Interviewer: The target is lysozyme from Christiangramia fulva: MKKKMEPSDLLVDFVAEYEQKHDGSREMIGLQPKPDAVGNWTEGFGHAMIDEYGDFRTVRDYPTLESILPFSQVHTDEEAWALLKWDLRNKAAGANMRLRVELPQNKFDAILSHSFNCGYSQKLYHLVNTKAPDRLIKEWFTKHYVTANGIKLQGLVLRRHDEWEIFSQGEYKRDYKISA

The starting binder is a nanobody, numbered sequentially along its chain: QVQLQESGGGLVQPGGSLRLSCAASGFTFDRYNYGWFRQAPGKEREFVAASLIPLGRTNYADSVKGRFTISTDNAKNTVYLQMNSLNSGDTAVYYCAARSVNNPFYDDPSSYKYWGQGTQVTVSS

Co-folded model of the target and the binder:
């Protein structure tokens, strides 16, 4: 019987740091909604604002900050952190349902971080569940999910590499260059 | 689906305290936010308190702020309303209600999909 796992505090800090850097502004850390690149409103650490029917609140329906503000629920930094933890725990539930093997915390955290940013990759979970060689798992972590709108993004390349370092080394630090 | 059942109402003297409980059944307790409303005879149902579980925030009607405390026990799937310094204006039927975590309108009764049957609180000397 496989033990259900939760995100570590180290992972929460790791994800927050990535979401903080991409926002680049104090007023965007959960205190003011911001649309993402495809027009979905977000608040907190990249939390998509969803209505009661499960649909994204988009700039098409809410074209201004004034129009979306009544739906904002994050009013303090502490609330933004709480929402990030809640989102990661929800994503962890899906990871636990998909994992068939026992993992140390760092490997679970790496898979969870990848799933949080990229969705539940069927291939990644397959490689982990079959205990594939580290070379194949590394290739998946570092060579896939590195584009947005068909364009390779350095930020995604670095994030995938950092997730591999969590998986392989237990190193939760951001690396500003790729190591061989 | 969520089903809600209130308990803990009764008769209490002015200045007294009472704790209401709301047992939520359904294994999606953390997919909903919970609120308390009350209705006095001949009046509309009014907002009392609400929790926002993902964020840990609580909100209160001005008339109860500082006297009432909403809380939750996730292990017991239970919502509480601690009522202190009660006065005659607090006499009402109290309802527990649940709304989607994605609906932010905590003080609007129309935002709440599930309601309990209510429990009577009476404050009299």
């Amino acid at each position: 019987m496989k033990k259900k796992m939760e995100p570590s505090d180290l992972l929460v800090d790791f994800v927050a740091e990535y979401e903080q850097k991409h926002d680049g502004s104090r007023e965007m850390i959960g205190l003011q909604p911001k649309p993402d690149a495809v027009g979905n409103w977000t608040e907190g650490f990249g939390h998509a604002m969803i209505d009661e029917y499960g649909d994204f609140r988009t700039v098409r329906d809410y074209p201004t900050l004034e129009s979306i503000l009544p739906f904002s629920q994050v009013h303090t930094d502490e609330e933004a952190w709480a929402l990030l933890k809640w989102d990661l725990r929800n994503k962890a539930a899906g990871a636990n349902m998909r994992l068939r093997v026992e993992l140390p915390q760092n490997k679970f955290d790496a898979i969870l971080s990848h799933s949080f940013n990229c969705g539940y990759s069927q291939k990644l979970y397959h490689l982990v569940n079959t205990k594939a060689p580290d070379r194949l798992i590394k290739e998946w972590f570092t060579k896939h999910y590195v584009t947005a709108n068909g364009i390779k993004l350095q930020g995604l390349v670095l994030r995938r590499h950092d997730e591999w370092e969590i998986f392989s080394q237990g190193e939760y630090k951001r690396d500003y260059k790729i190591s061989a | 689906q969520v089903q809600l059942q209130e308990s803990g109402g009764g008769l209490v003297q002015p200045g007294g305290s009472l704790r209401l409980s709301c047992a939520a059944s359904g294994f999606t307790f953390d997919r909903y936010n919970y609120g308390w409303f009350r209705q006095a005879p001949g009046k509309e149902r009014e907002f009392v308190a609400a929790s926002l579980i993902p964020l840990g925030r609580t909100n209160y009607a001005d008339s109860v702020k500082g006297r009432f405390t909403i809380s939750t026990d996730n292990a017991k799937n239970t919502v509480y309303l601690q009522m202190n310094s009660l006065n005659s204006g607090d006499t009402a039927v109290y309802y527990c209600a649940a709304r989607s975590v994605n609906n932010p309108f905590y003080d609007d009764p129309s935002s709440y999909k599930y309601w309990g049957q209510g429990t009577q609180v009476t404050v009299s000397s």

Designer: Every structure and binding outcome here comes from a computer prediction, not a measurement.

Interviewer: What does P104H do, in the binder's CDR3?

Designer: It underperforms the starting design in silico. P104 rests against the target's F71 and Q73, while the histidine mutant cannot be placed reliably. Proline offers a compact nonpolar ring and restricts the backbone, so the loss could be one of fit, loop shape or both.

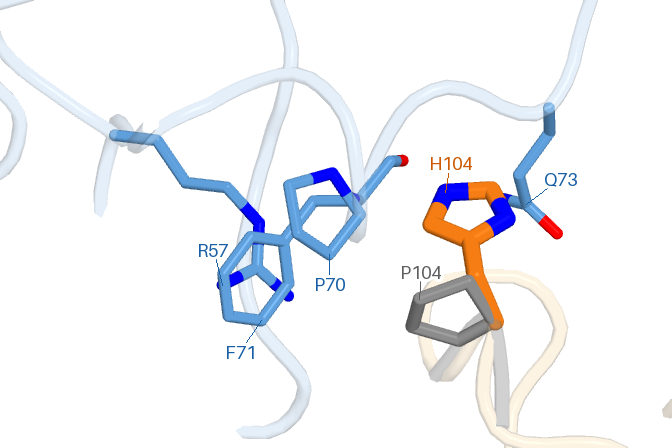
P104H overlaid on the earlier pose, with the old side chain gray, the new one orange and target residues R57, P70, F71 and Q73 blue. Dashes in these pictures mark polar contacts in a single prediction; the text goes by what most predictions agree on, which may be fewer bonds.

Interviewer: And N102K, in the same loop?

Designer: Predicted affinity falls. N102 lies against the target's I50 and D51, hydrogen bonds to the backbone of D51, and uses its own backbone to bond with the target's R57. Lysine might seem suited to this acidic loop, but the mutant's binding position is uncertain. A short amide that reaches the target backbone probably matters more than charge.

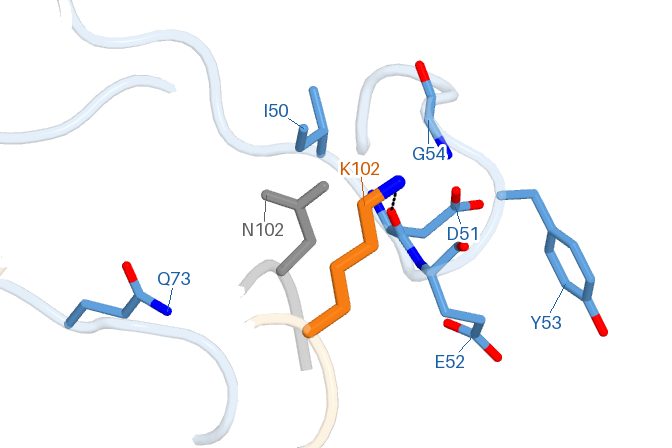
N102K with target residues I50, D51, E52, Y53, G54 and Q73.

Interviewer: How does P54G fare, in CDR2?

Designer: The calculation disfavors it. P54 sits against the target's W86, and proline rings pair well with aromatic faces. Glycine removes that surface and loosens the backbone, which may be why no dependable complex emerges.

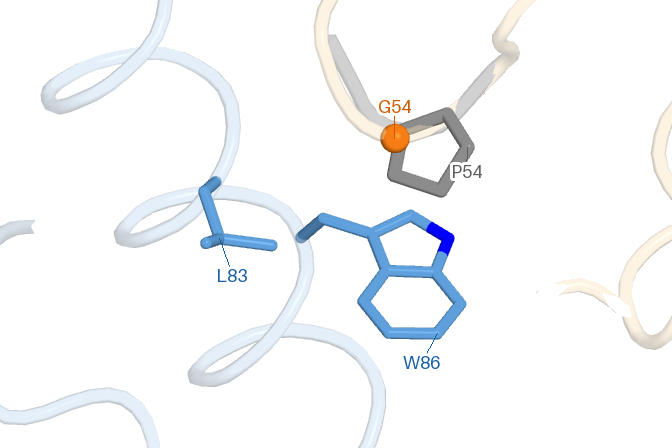
P54G overlaid on the earlier pose, with target residues L83 and W86.

Interviewer: What about L52D, also in CDR2?

Designer: It is expected to be a weaker binder. L52 touches the target's Q73, and with aspartate the docking becomes unclear. A charge may be costly where a nonpolar side chain was partly sheltered from water.

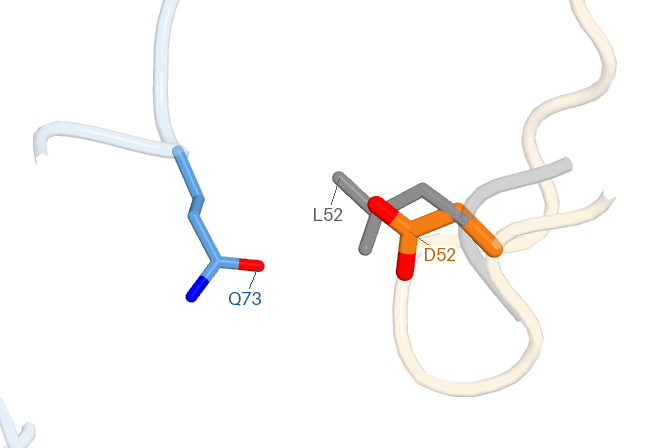
L52D with the target's Q73.

Interviewer: What happens with R57V in the binder's CDR2?

Designer: It is predicted to diminish binding. The arginine lies along the target's H75 and E79, forms a salt bridge with E79, and hydrogen bonds to H75 and the backbone of Q73. Valine has neither the reach nor the polar groups for this, and the mutant finds no convincing orientation.

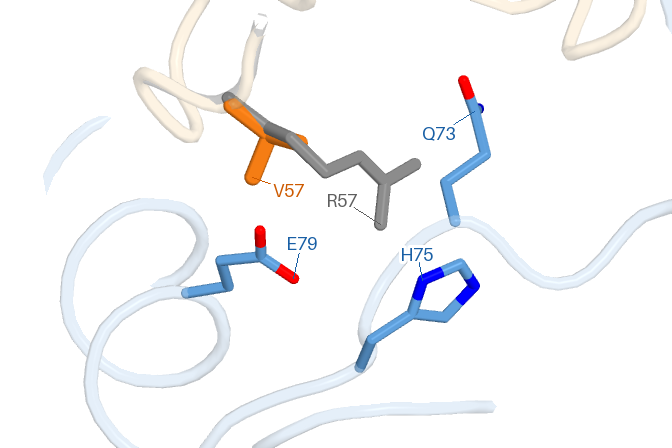
R57V overlaid on the earlier pose, with target residues Q73, H75 and E79.

Interviewer: How does G56L/S100H compare?

Designer: It outperforms the starting design in silico and becomes the best design so far. In CDR2, G56 had no consistent contact, whereas leucine meets the target's A82, a small nonpolar partner on a helix. In CDR3, H100 lies against the target's E52, as serine did. The added hydrophobic contact is a plausible explanation, but the mutations arrive together, so neither can be credited alone.

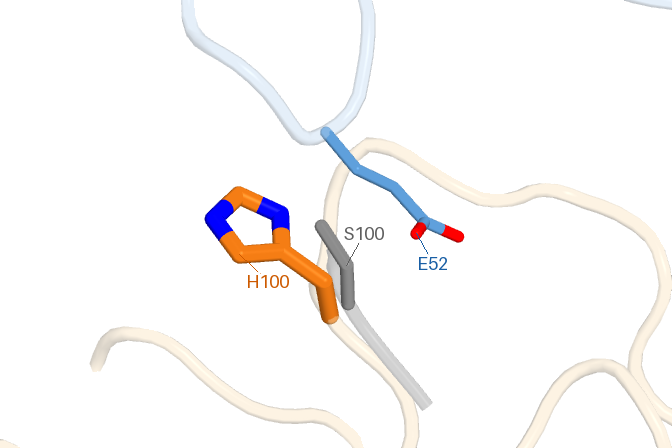
S100H with the target's E52.

Interviewer: With those carried forward, what does L55W do in CDR2?

Designer: Predicted affinity is about level, so the leucine stays. L55 nestles among the target's Q73, E79 and L83. Tryptophan keeps no regular contact, but the binder's P54 now touches L83. That shift may make up for what is lost.

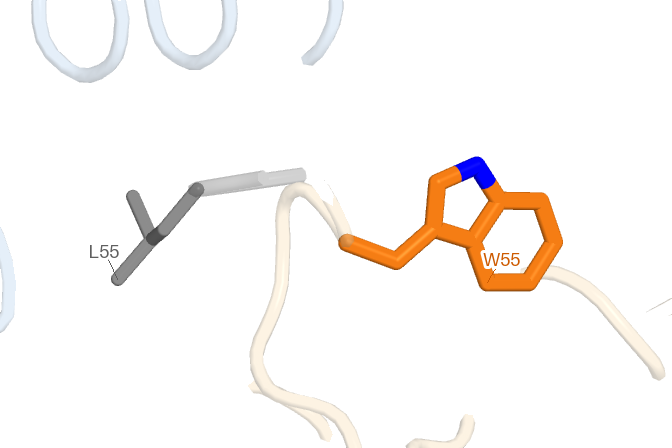
L55W, with the old binder overlaid on the new pose and no target residue near enough to draw.

Interviewer: And R99I, in CDR3?

Designer: Predicted affinity rises, making this the best design so far. Neither arginine nor isoleucine holds a lasting contact with the target, so the contacts do not explain it. An effect on the loop's shape is possible, but that is a guess.

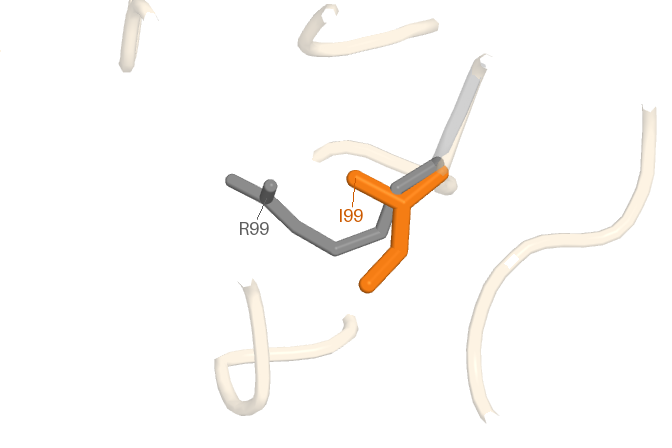
R99I, with no target residue near enough to draw.

Interviewer: What comes of D30H, in CDR1?

Designer: The calculation has no real preference, and D30 is kept. Both side chains only graze the target's W86, which suggests that this peripheral position contributes little.

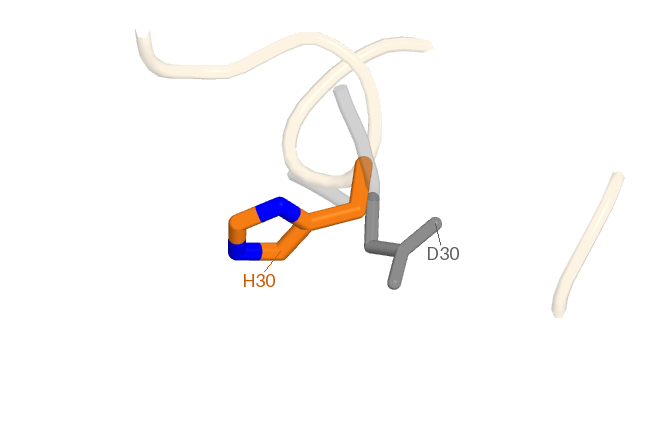
D30H, with no target residue near enough to draw.

Interviewer: And its neighbor, with R31G?

Designer: That is predicted to boost binding, and it joins G56L, R99I and S100H in the best design so far. Neither residue engages the target consistently, so again the contacts offer no explanation. Glycine might let CDR1 settle differently.

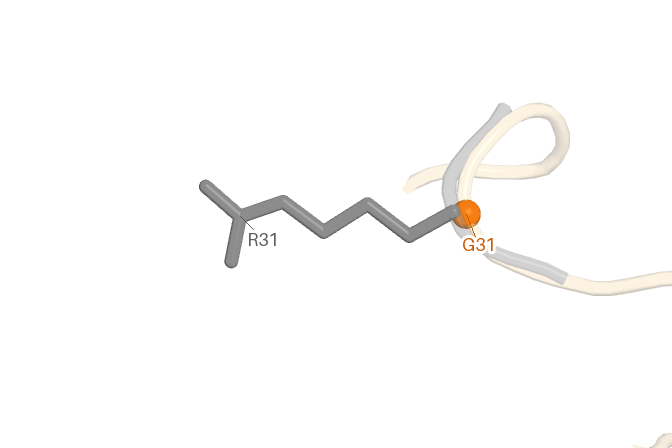
R31G, with no target residue near enough to draw.

Interviewer: How does L55S/P104T do?

Designer: Predicted affinity falls sharply, and the complex can no longer be modelled with confidence. The mutant replaces the leucine against the target's Q73, E79 and L83, and the proline against F71 and Q73. Small hydroxyl side chains probably cover those surfaces poorly, though the blame cannot be divided.

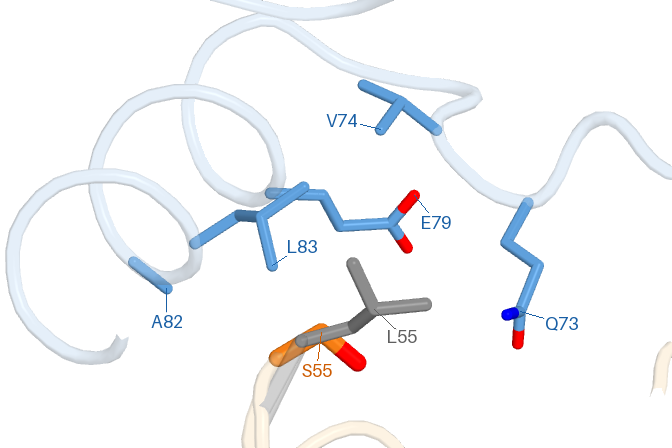
L55S overlaid on the earlier pose, with target residues Q73, V74, E79, A82 and L83.

Interviewer: What about P54M/P104M?

Designer: It is strongly disfavored by the calculation. In the best design so far, P54 rests on the target's W86 and makes a backbone-to-backbone hydrogen bond with L83, while P104 meets F71 and Q73. The mutant has no trustworthy placement. Methionine is nonpolar but flexible, so hydrophobicity alone seems unable to replace at least one of these prolines.

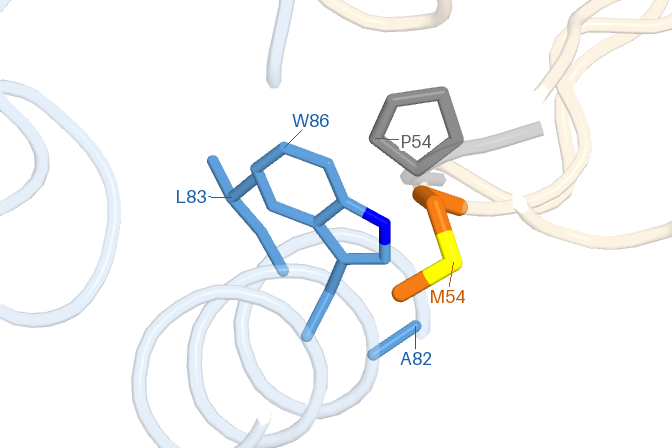
P54M with target residues A82, L83 and W86.

Interviewer: And H100S/N102Y?

Designer: This mutant underperforms the best design so far in silico. Back as serine, position 100 only brushes the target's E52. Y102 still lies against the target's I50 and D51, but the hydrogen bonds to D51 and R57 are gone. That fits the idea, raised by N102K, that asparagine's bonding matters, although the reversion at 100 may contribute too.

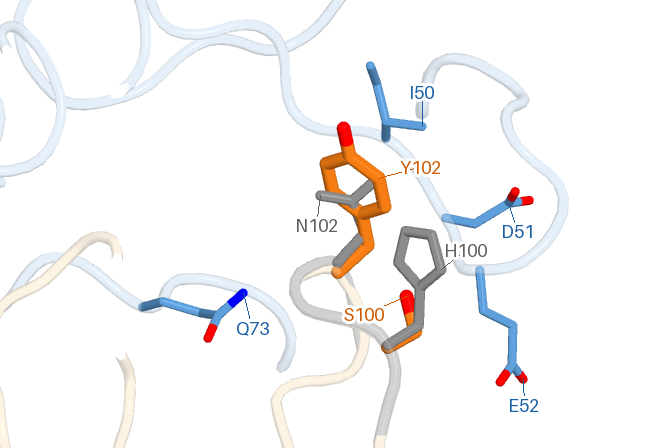
H100S/N102Y with target residues I50, D51, E52 and Q73.

Interviewer: What does L55H do?

Designer: It is expected to be a much weaker binder. Leucine's fit against the target's Q73, E79 and L83 gives way to an uncertain arrangement. Bulk alone is an unlikely cause, since the larger tryptophan was tolerated in an earlier design. This position may need hydrophobic character, which would also fit the result for L55S/P104T.

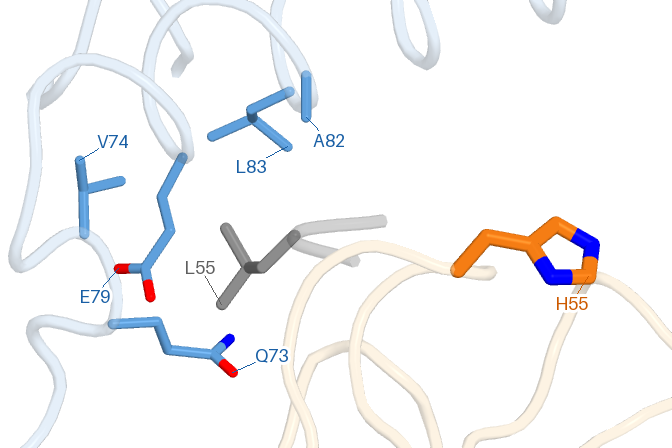
L55H overlaid on the earlier pose, with target residues Q73, V74, E79, A82 and L83.

Interviewer: How about V101Q, in CDR3?

Designer: Predicted affinity drops steeply. Glutamine keeps the backbone hydrogen bond to the target's Q73 but loses valine's contact with W86. The backbone bond between the binder's P54 and the target's L83 also disappears. A compact nonpolar group against W86 apparently helps seat the neighboring loop as well.

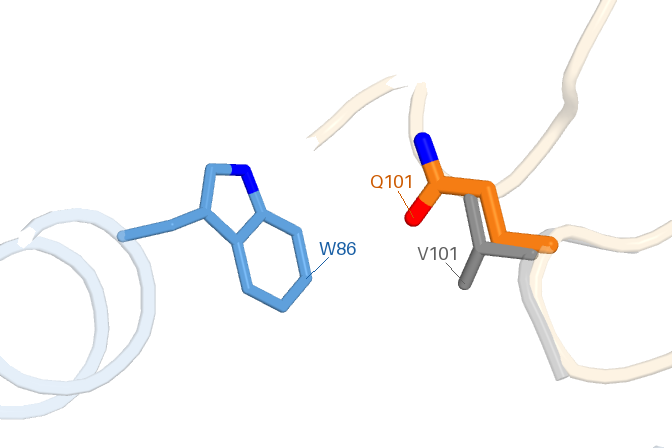
V101Q with the target's W86.

Interviewer: And R57Q/P104F?

Designer: It underperforms by a wide margin in silico, with no clear binding position. Glutamine can hydrogen bond, but it is shorter than arginine and cannot form the salt bridge to the target's E79. Phenylalanine could in principle stack with the target's F71, but lacks proline's compactness and backbone restraint. Either could be responsible, as R57V and P104H were each disfavored alone.

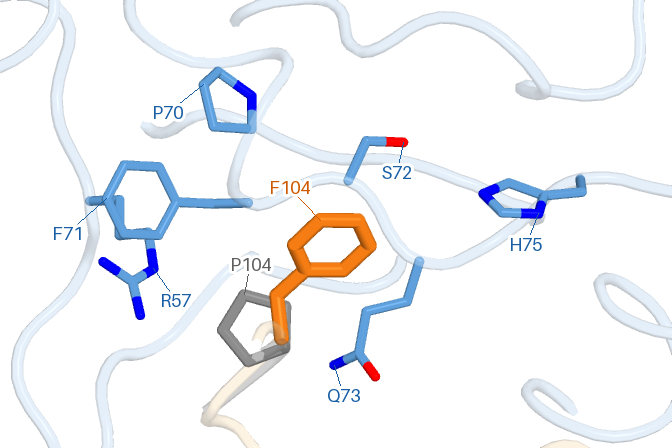
P104F overlaid on the earlier pose, with target residues R57, P70, F71, S72, Q73 and H75.

Interviewer: Which design is best overall?

Designer: The one carrying R31G/G56L/R99I/S100H. It is expected to bind far more strongly than the starting nanobody, and its interface is predicted with confidence. Its sequence is: QVQLQESGGGLVQPGGSLRLSCAASGFTFDGYNYGWFRQAPGKEREFVAASLIPLLRTNYADSVKGRFTISTDNAKNTVYLQMNSLNSGDTAVYYCAAIHVNNPFYDDPSSYKYWGQGTQVTVSS

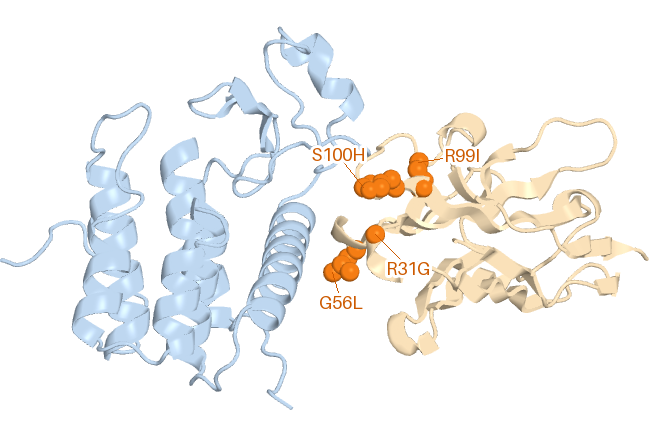
The final complex, with the target pale blue, the binder pale orange and the side chains that differ from the start as orange spheres.

Interviewer: What does this target want from a binder?

Designer: The predictions favor an interface carried by CDR2 and CDR3. The target's helical patch of A82, L83 and W86 suits nonpolar partners, here the binder's P54, L55, L56 and V101. The target's P70 and F71 are covered by the rings of P104 and F105, although F105 was never varied.

The favored polar contacts are specific. The binder's long, positive R57 reaches the target's Q73, H75 and E79, and the short amide of N102 bonds to the backbone of the target's D51. The binder's H100 lies against the target's E52, and N103 hydrogen bonds to it. Away from the interface, the calculation prefers G31 and I99 to arginines, for reasons the contacts leave open.

The predictions argue against replacing either interface proline, exchanging the binder's R57 for a shorter, uncharged residue, or putting long or bulky side chains at 102. They also disfavor aspartate at 52 and polar residues at 55 or 101, where the preferred side chains are hydrophobic.